Q: What surface of the target, a peptidase from unclassified Microviridae, does this nanobody cover?

Target sequence, possibly a single domain: MNKMRMNIQILHFLGLMCSNNFHFTVTSALRTPEQNIACNGAVNSQHLTGDAIDFAPYGSTSRASVIRLVEDYVDFDQFIIYPTFFHISFSDDVTRRPRHEIIKRK

Starting nanobody: QVQLVETGGGLVQTGGSLRLSCKASGRTLSDFSMGWFRQAPGKERDFVAKISVYGRRTTYADSVKGRFTISRDNASNMVYLLMNNLKPEDTAVYYCAAEEVESVFSESAEDIAYWGQGTQVTVSS

Co-folded model of the target and the binder:
């Protein structure tokens, strides 16, 4: 049976966001191959394996406050800053160090 | 919008230590990722170290790992670079650098938004 569950580190991250009273919407999570192609996702996208989410803050939660929290406190593999949302991913290989890669996209 | 002023440079013998300080004014350091660059005579301005907004993540150039320590005190608007076991090749003008939290703090000097005036460090043989 193929794994059909989200990386546990995503749950820990969402818990951290909630514990800081951050308001946000998860706009993408696990994708099928068809969904991934439809949004021009990478062939090896971490959304295909349940290791990534896209999310956006709203209301009183600023983008800057999210970035501060993530940069200092989250053991992400990749964090991508898009103009209106964020992508965050986690390593599924417990023996390999996460990349800790931060990218700003247009 | 933010002004950065470095202090603590000087002349030191090989194997010695110095601590550089960078005072920020005009804005609070909690708005910025911070770092240090250096420029040796005849060379380009090279990355030395960077530190995340709350100080939990640090990155160092390979040439200084294990010898230099970056730190910050957001309450006092100060960033520090503790330099131990100094070598003649560490001789340079050292610059404090800042980047807005929504921008990625680049290890390439060309992409950095804010600079201090620099402080000279000279390591004699």
């Amino acid at each position: 049976m193929n794994k059909m569950r989200m990386n546990i580190q995503i749950l820990h991250f969402l818990g951290l966001m909630c514990s800081n009273n951050f308001h946000f919407t998860v706009t993408s999570a696990l994708r099928t191959p068809e969904q991934n192609i439809a949004c021009n996702g990478a062939v090896n996208s971490q959304h295909l394996t349940g290791d990534a989410i896209d999310f956006a803050p709203y209301g009183s939660t600023s983008r800057a406050s999210v970035i501060r929290l993530v940069e200092d406190y989250v053991d992400f593999d990749q964090f991508i800053i898009y103009p209106t949302f964020f992508h965050i991913s986690f390593s599924d290989d417990v023996t390999r160090r996460p990349r800790h890669e931060i990218i700003k996209r247009k | 919008q933010v002004q950065l002023v470095e202090t603590g440079g000087g002349l030191v013998q090989t194997g010695g230590s110095l601590r550089l300080s960078c005072k920020a004014s005009g804005r609070t350091l909690s708005d910025f990722s911070m770092g240090w660059f250096r420029q040796a005579p005849g060379k380009e301005r090279d990355f030395v170290a960077k530190i995340s907004v709350y100080g939990r993540r640090t990155t160092y150039a390979d040439s200084v790992k294990g010898r230099f320590t970056i730190s910050r005190d957001n309450a006092s608007n100060m960033v520090y670079l503790l330099m131990n076991n100094l070598k003649p090749e560490d001789t340079a003008v050292y610059y404090c650098a800042a980047e807005e939290v929504e921008s990625v703090f680049s290890e390439s000097a060309e992409d950095i938004a804010y600079w201090g005036q620099g402080t000279q460090v000279t390591v004699s043989s």

A: It covers a helix carrying Ala64, Ile67, Arg68, Glu71, Asp72 and Tyr73, along with neighbouring loop and strand residues. The binder's CDR1 meets Arg68 and Glu71, CDR2 gathers around Asp72, and CDR3 lies against hydrophobic side chains. Both chains are numbered sequentially, without an antibody scheme. All structures and binding effects here are computed, not measured in a laboratory.

Q: The starting design is our reference, and substitutions are always in the binder. What does Y54H+G55T do in CDR2?

A: The modelled interaction gets much weaker. In the reference, Tyr54 rests against the target's Arg68 and Asp72, and the backbones of Tyr54 and Gly55 hydrogen-bond to Asp72. The variant has no reliable pose. Branched threonine might distort this loop, but either substitution could be responsible.

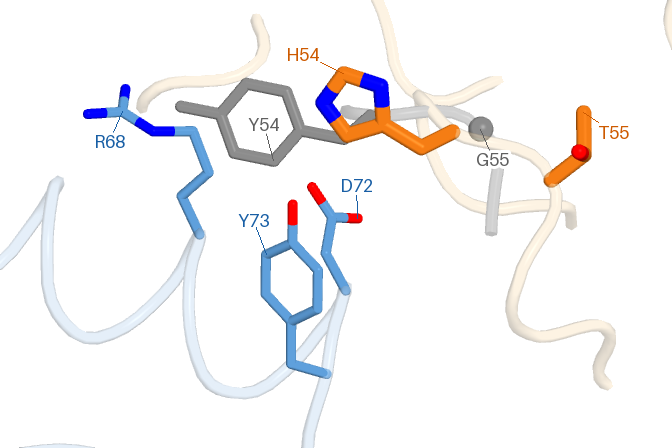
Y54H+G55T near target Arg68, Asp72 and Tyr73, with old side chains gray, new ones orange and target residues blue. These views use one predicted model apiece and draw its polar contacts as dashes; the description keeps to bonds found in a majority of the models.

Q: And V53R+R57Q, in the same loop?

A: This pair weakens the modelled interaction sharply. Val53 normally touches the target's Arg68, while Arg57 hydrogen-bonds to His100 and the backbone of Glu71 and Val74. The variant cannot be placed confidently, so repulsion from Arg68 and glutamine's shorter reach are only possible explanations.

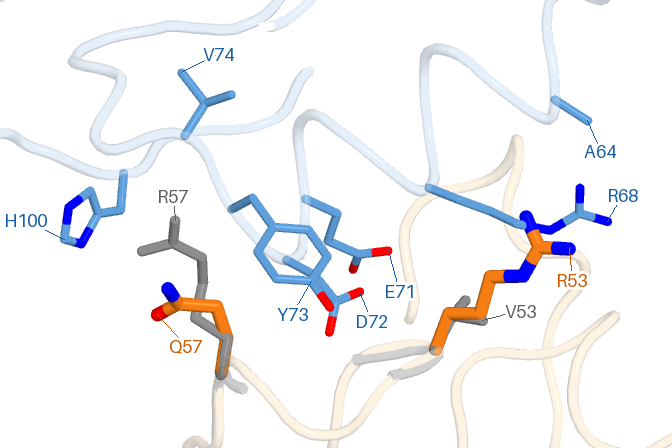
V53R+R57Q overlaid on the reference pose, near target Arg68, Glu71, Val74 and His100.

Q: What comes of S30T+R56Q?

A: The modelled interaction gets stronger, and this becomes the reference. In CDR1, Thr30 keeps serine's backbone hydrogen bond to the target's Arg68. Gln56 still lies against Asp72 and Tyr73 but loses arginine's bond to the Asp72 backbone, and the binder's Ser33 loses its bond to Glu71. These contacts do not explain the gain.

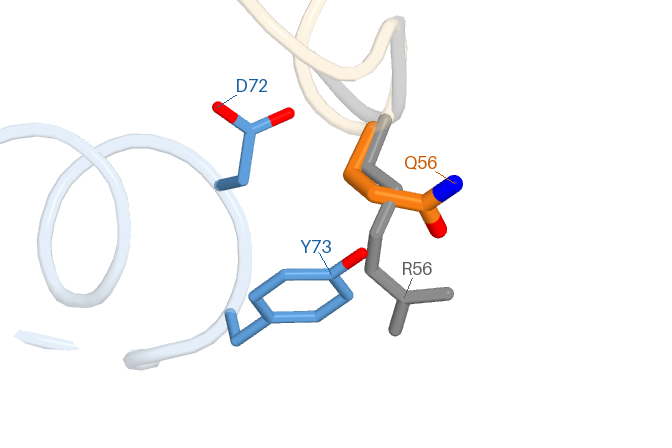
R56Q beside target Asp72 and Tyr73.

Q: How about S52T in CDR2?

A: The modelled interaction is essentially unchanged. Like serine, threonine touches the target's Glu71 and hydrogen-bonds to Asp72. The hydroxyl survives and the added methyl seems to contribute little, so Ser52 stays.

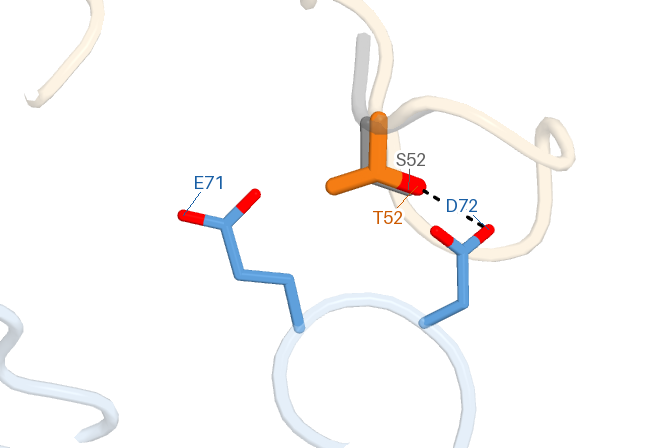
S52T beside target Glu71 and Asp72.

Q: What does S33K do in CDR1?

A: It makes the modelled interaction much stronger. Ser33 only grazes the target's Glu71, whereas lysine lies against it and forms a salt bridge. Its length and positive charge plausibly let it engage an underused acidic group. The reference now carries S30T+S33K+R56Q.

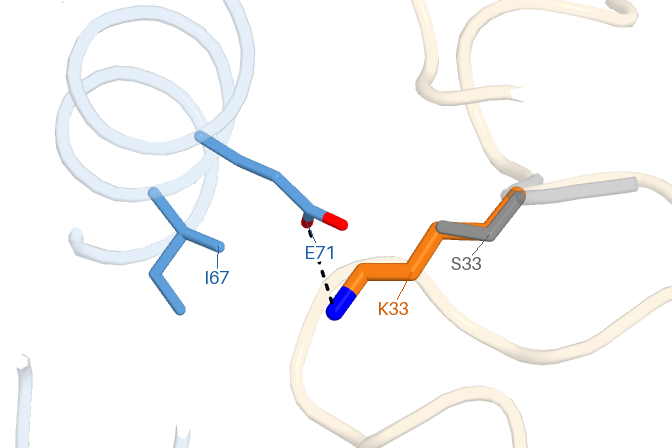
S33K near target Ile67 and Glu71.

Q: What happens with Y54V?

A: The modelled interaction gets weaker. Tyrosine spans the target's Arg68, Asp72 and Tyr73, but valine no longer reaches Arg68. Elsewhere, the binder's Val53 loses its backbone bond to Asp72, and Glu102 leaves Ala64. A broad ring probably both covers Arg68 and steadies the loop.

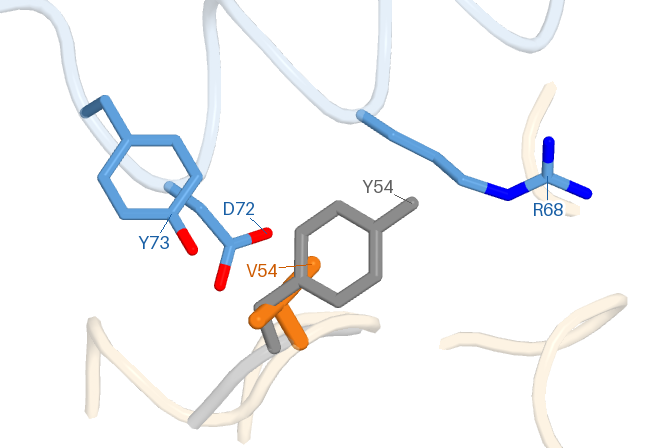
Y54V near target Arg68, Asp72 and Tyr73.

Q: And Q56N+R57A?

A: A much weaker modelled interaction results. In the reference, Gln56 lies against the target's Asp72 and Tyr73, and Arg57 hydrogen-bonds to the Val74 backbone. With both shortened, no dependable pose emerges. Alanine's side chain cannot make that bond, although its effect is not isolated here.

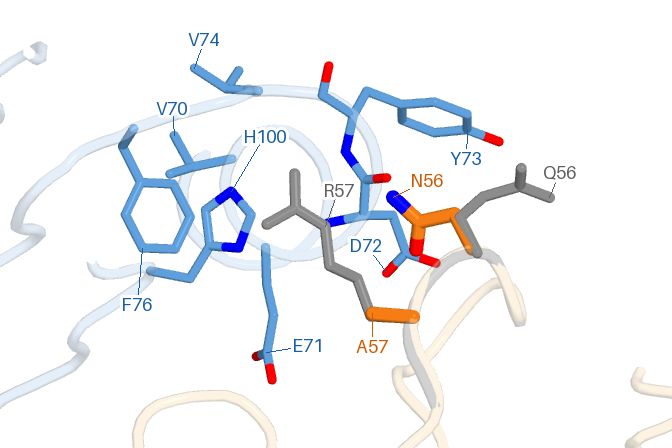
Q56N+R57A overlaid on the reference pose, near target Asp72, Tyr73 and Val74.

Q: What about Q56R, which restores the starting residue?

A: The modelled interaction holds steady, and Gln56 stays. Arginine regains its hydrogen bond to the target's Asp72 backbone without evident benefit. This hints that Thr30 accounts for the earlier gain from S30T+R56Q, though Lys33 has since changed the setting.

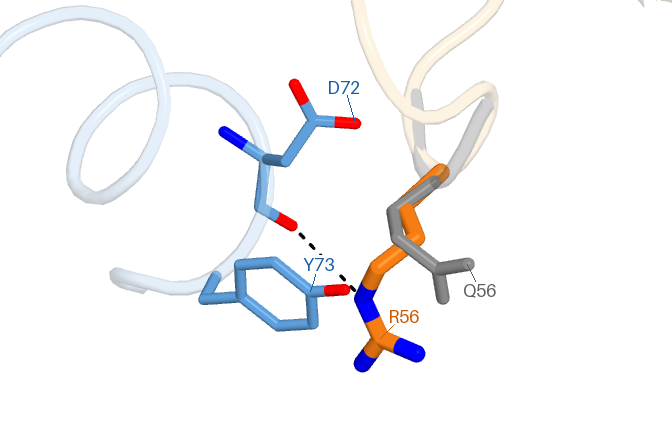
Q56R beside target Asp72 and Tyr73.

Q: How does S52Y fare?

A: It leaves the modelled interaction about the same. Tyrosine gives up serine's hydrogen bond to the target's Asp72 and instead touches Glu71 and Ile102, while the binder's Arg57 settles against Phe76. The added packing may offset the lost bond. Ser52 is retained.

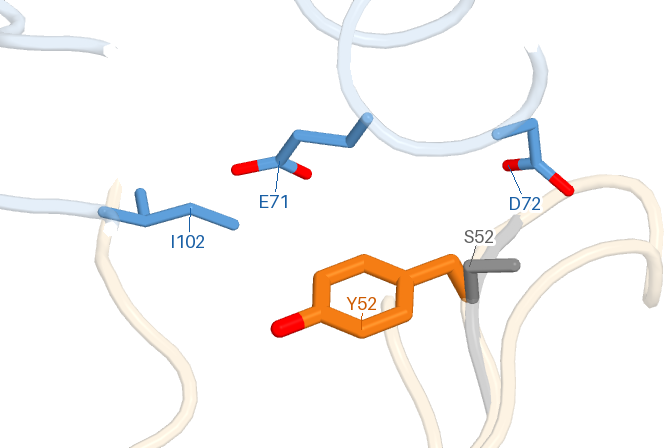
S52Y near target Glu71, Asp72 and Ile102.

Q: What about G55E+S103Y, spanning CDR2 and CDR3?

A: The modelled interaction becomes far weaker. Glu55 keeps the backbone bond to the target's Asp72, Tyr103 rests on Lys104, which serine scarcely reaches, and the binder's Arg57 gains contact with Glu71. The contacts alone do not explain the loss. Repulsion between Glu55 and Asp72 is plausible, but neither substitution is tested separately.

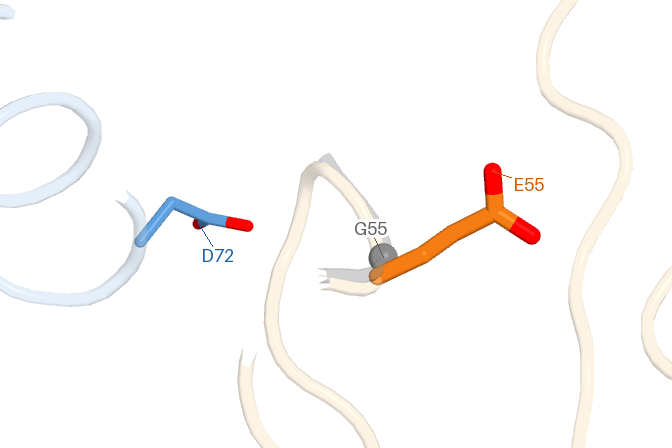
G55E beside target Asp72.

Q: What does Q56K do?

A: There is no appreciable change in the modelled interaction. Lysine, like glutamine, lies against the target's Asp72 and Tyr73 and bonds to Asp72 through its backbone. Position 56 seems indifferent to positive charge among these long side chains, and the reference stands.

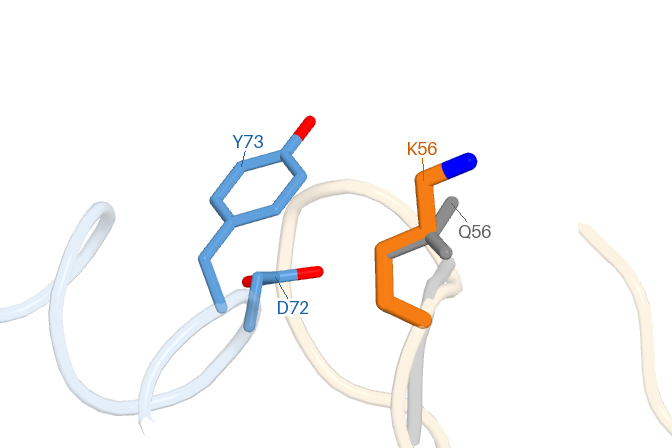
Q56K beside target Asp72 and Tyr73.

Q: And V101I+E102W in CDR3?

A: Together they make the modelled interaction weaker. Ile101 keeps valine's contacts with the target's Ala64 and Arg68 but loses Ile67. Glu102 lies against Ala64 and Ile67 and has a backbone hydrogen bond with Lys104, whereas tryptophan merely brushes Ile67, Ile81 and Lys104. The binder's Lys33 also stops packing against Glu71. The extra bulk may keep the loop from seating.

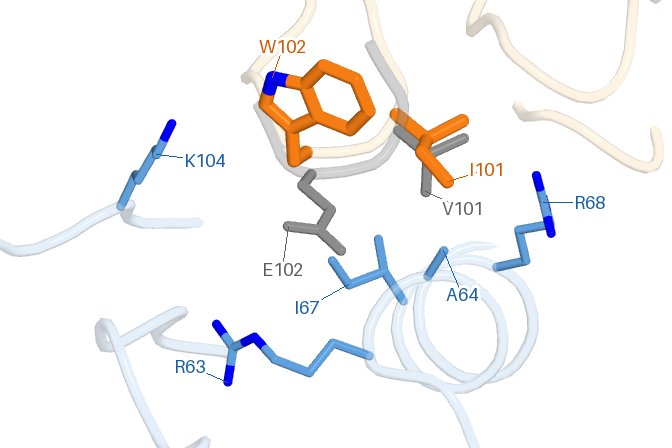
V101I+E102W near target Ala64, Ile67, Arg68 and Lys104.

Q: What follows from R57K+S103N?

A: The modelled interaction stays level, so neither is kept. Lys57 preserves the hydrogen bond to the target's Val74 backbone, adds a bond to the Glu71 backbone and touches Asp72. Asn103 gains a hydrogen bond to Lys104. Lysine appears able to stand in for arginine here, though Asn103 could mask a cost.

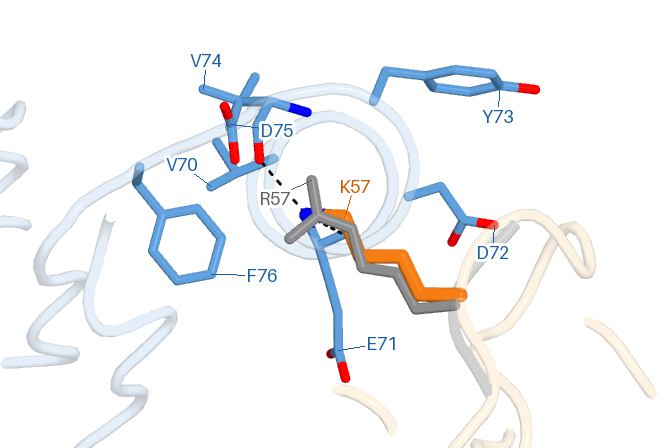
R57K near target Glu71, Asp72 and Val74.

Q: How about Y54F+G55A?

A: The modelled interaction is much as before, and the reference is unchanged. Phenylalanine covers the target's Arg68, Asp72 and Tyr73 just as tyrosine does, and both new residues keep their backbone bonds to Asp72. The tyrosine hydroxyl looks dispensable, and a methyl seems to fit at position 55.

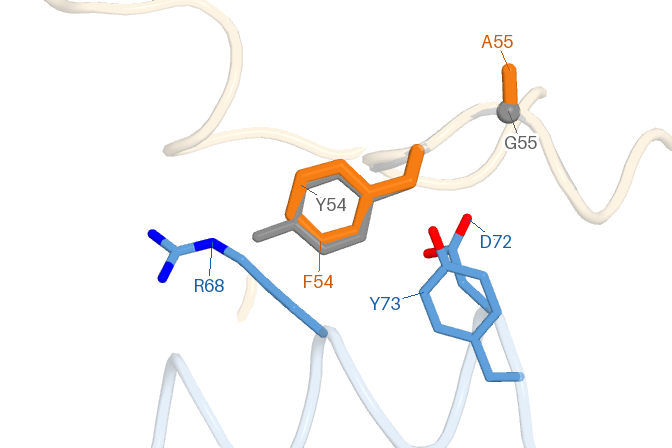
Y54F+G55A near target Arg68, Asp72 and Tyr73.

Q: And Y54W+V101I?

A: The modelled interaction is neither stronger nor weaker, and the pair is not adopted. Trp54 keeps tyrosine's contacts, and Ile101 keeps valine's, including the target's Ile67. The binder's Glu102 trades contact with Ala64 for a salt bridge to Arg63. Since Ile101 is tolerated here, tryptophan becomes the likelier cause of the loss with V101I+E102W.

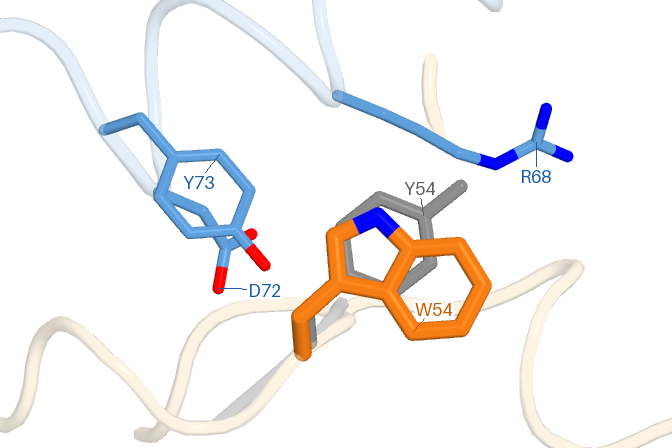
Y54W near target Arg68, Asp72 and Tyr73.

Q: What does R57F do?

A: The modelled interaction gets much weaker. Phenylalanine has no side-chain donor to replace arginine's hydrogen bond to the target's Val74 backbone, and its complex has no trustworthy pose. Bulk alone apparently cannot serve at this position.

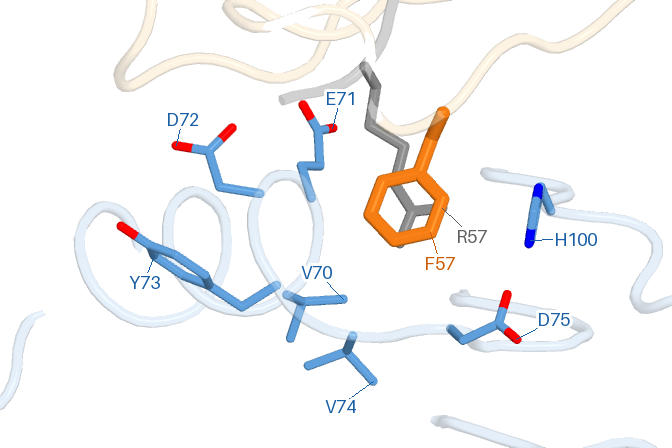
R57F near target Glu71, Val74 and His100.

Q: What about R57N?

A: Asparagine leaves the modelled interaction far weaker. It hydrogen-bonds to the target's Glu71 backbone instead of Val74. A short, neutral donor seems insufficient, which suggests that reach, positive charge or both matter.

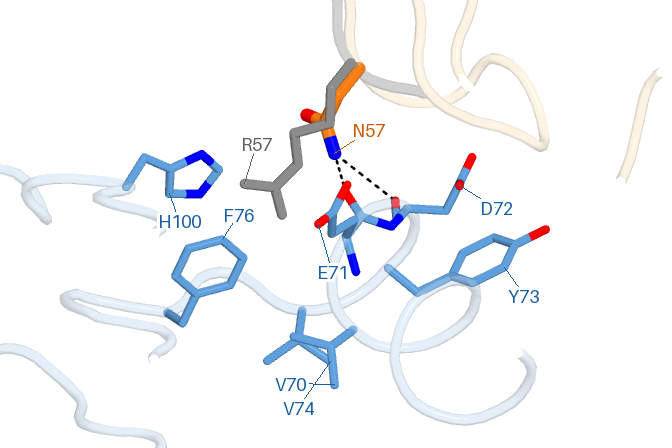
R57N near target Glu71, Val74 and Phe76.

Q: What happens with S52Y+R57K?

A: The modelled interaction weakens greatly, although each substitution appears in an earlier round with little effect. Ser52 and Arg57 normally hydrogen-bond to the target's Asp72 and Val74, respectively, and the variant's pose is too uncertain to read. Perhaps Tyr52 depends on arginine's packing against Phe76, or Lys57 needs Ser52 or Asn103.

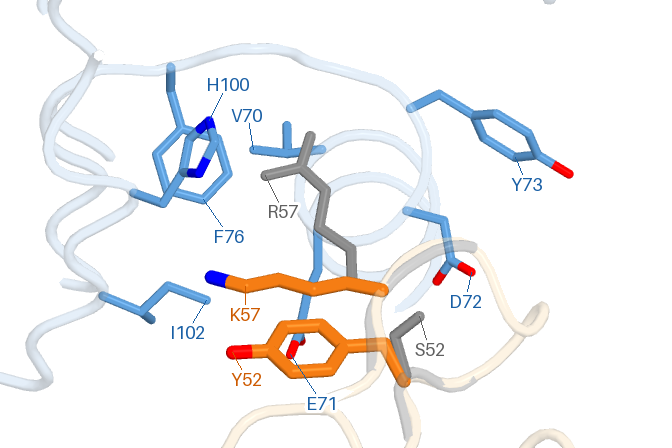
S52Y+R57K overlaid on the reference pose, near target Glu71, Asp72, Phe76 and Ile102.

Q: And R57S?

A: With serine, the modelled interaction is much weaker, and no convincing pose is found. Serine is uncharged and probably too short to reach the target's Val74 backbone, consistent with the other neutral replacements for Arg57.

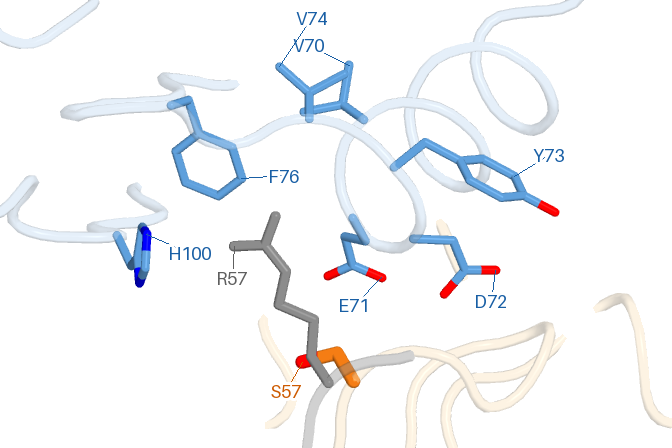
R57S near target Glu71, Val74 and His100.

Q: Which design is best overall?

A: The one carrying S30T+S33K+R56Q. Its modelled interaction is much stronger than the starting design's, though confidence in the predicted interface is only moderate.

Final nanobody: QVQLVETGGGLVQTGGSLRLSCKASGRTLTDFKMGWFRQAPGKERDFVAKISVYGQRTTYADSVKGRFTISRDNASNMVYLLMNNLKPEDTAVYYCAAEEVESVFSESAEDIAYWGQGTQVTVSS

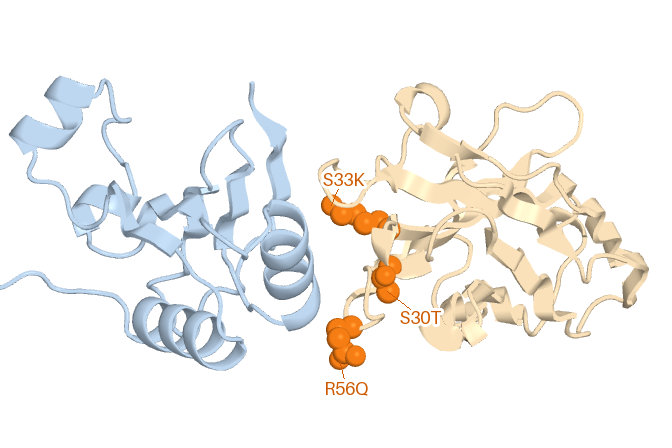
The final complex, with the target pale blue, the binder pale orange and side chains differing from the start as orange spheres.

Q: What does this target want from a binder?

A: The predictions favor lysine at binder position 33, paired with the target's Glu71, and arginine at 57, reaching the Val74 backbone. They favor a CDR2 whose backbone holds Asp72, with a large aromatic ring at 54 covering Arg68 and glycine or alanine at 55. Serine or threonine suits 52, and glutamine, arginine or lysine suits 56. Thr30 and Asp31 engage Arg68, while Val101, Glu102 and Val104 cover the patch formed by the target's Ala64, Ile67 and Ile102.

They disfavor neutral residues at 57, valine at 54, and Tyr52 combined with Lys57. Arginine at 53, threonine or glutamate at 55, and tryptophan at 102 also look risky, though each appears only alongside another substitution.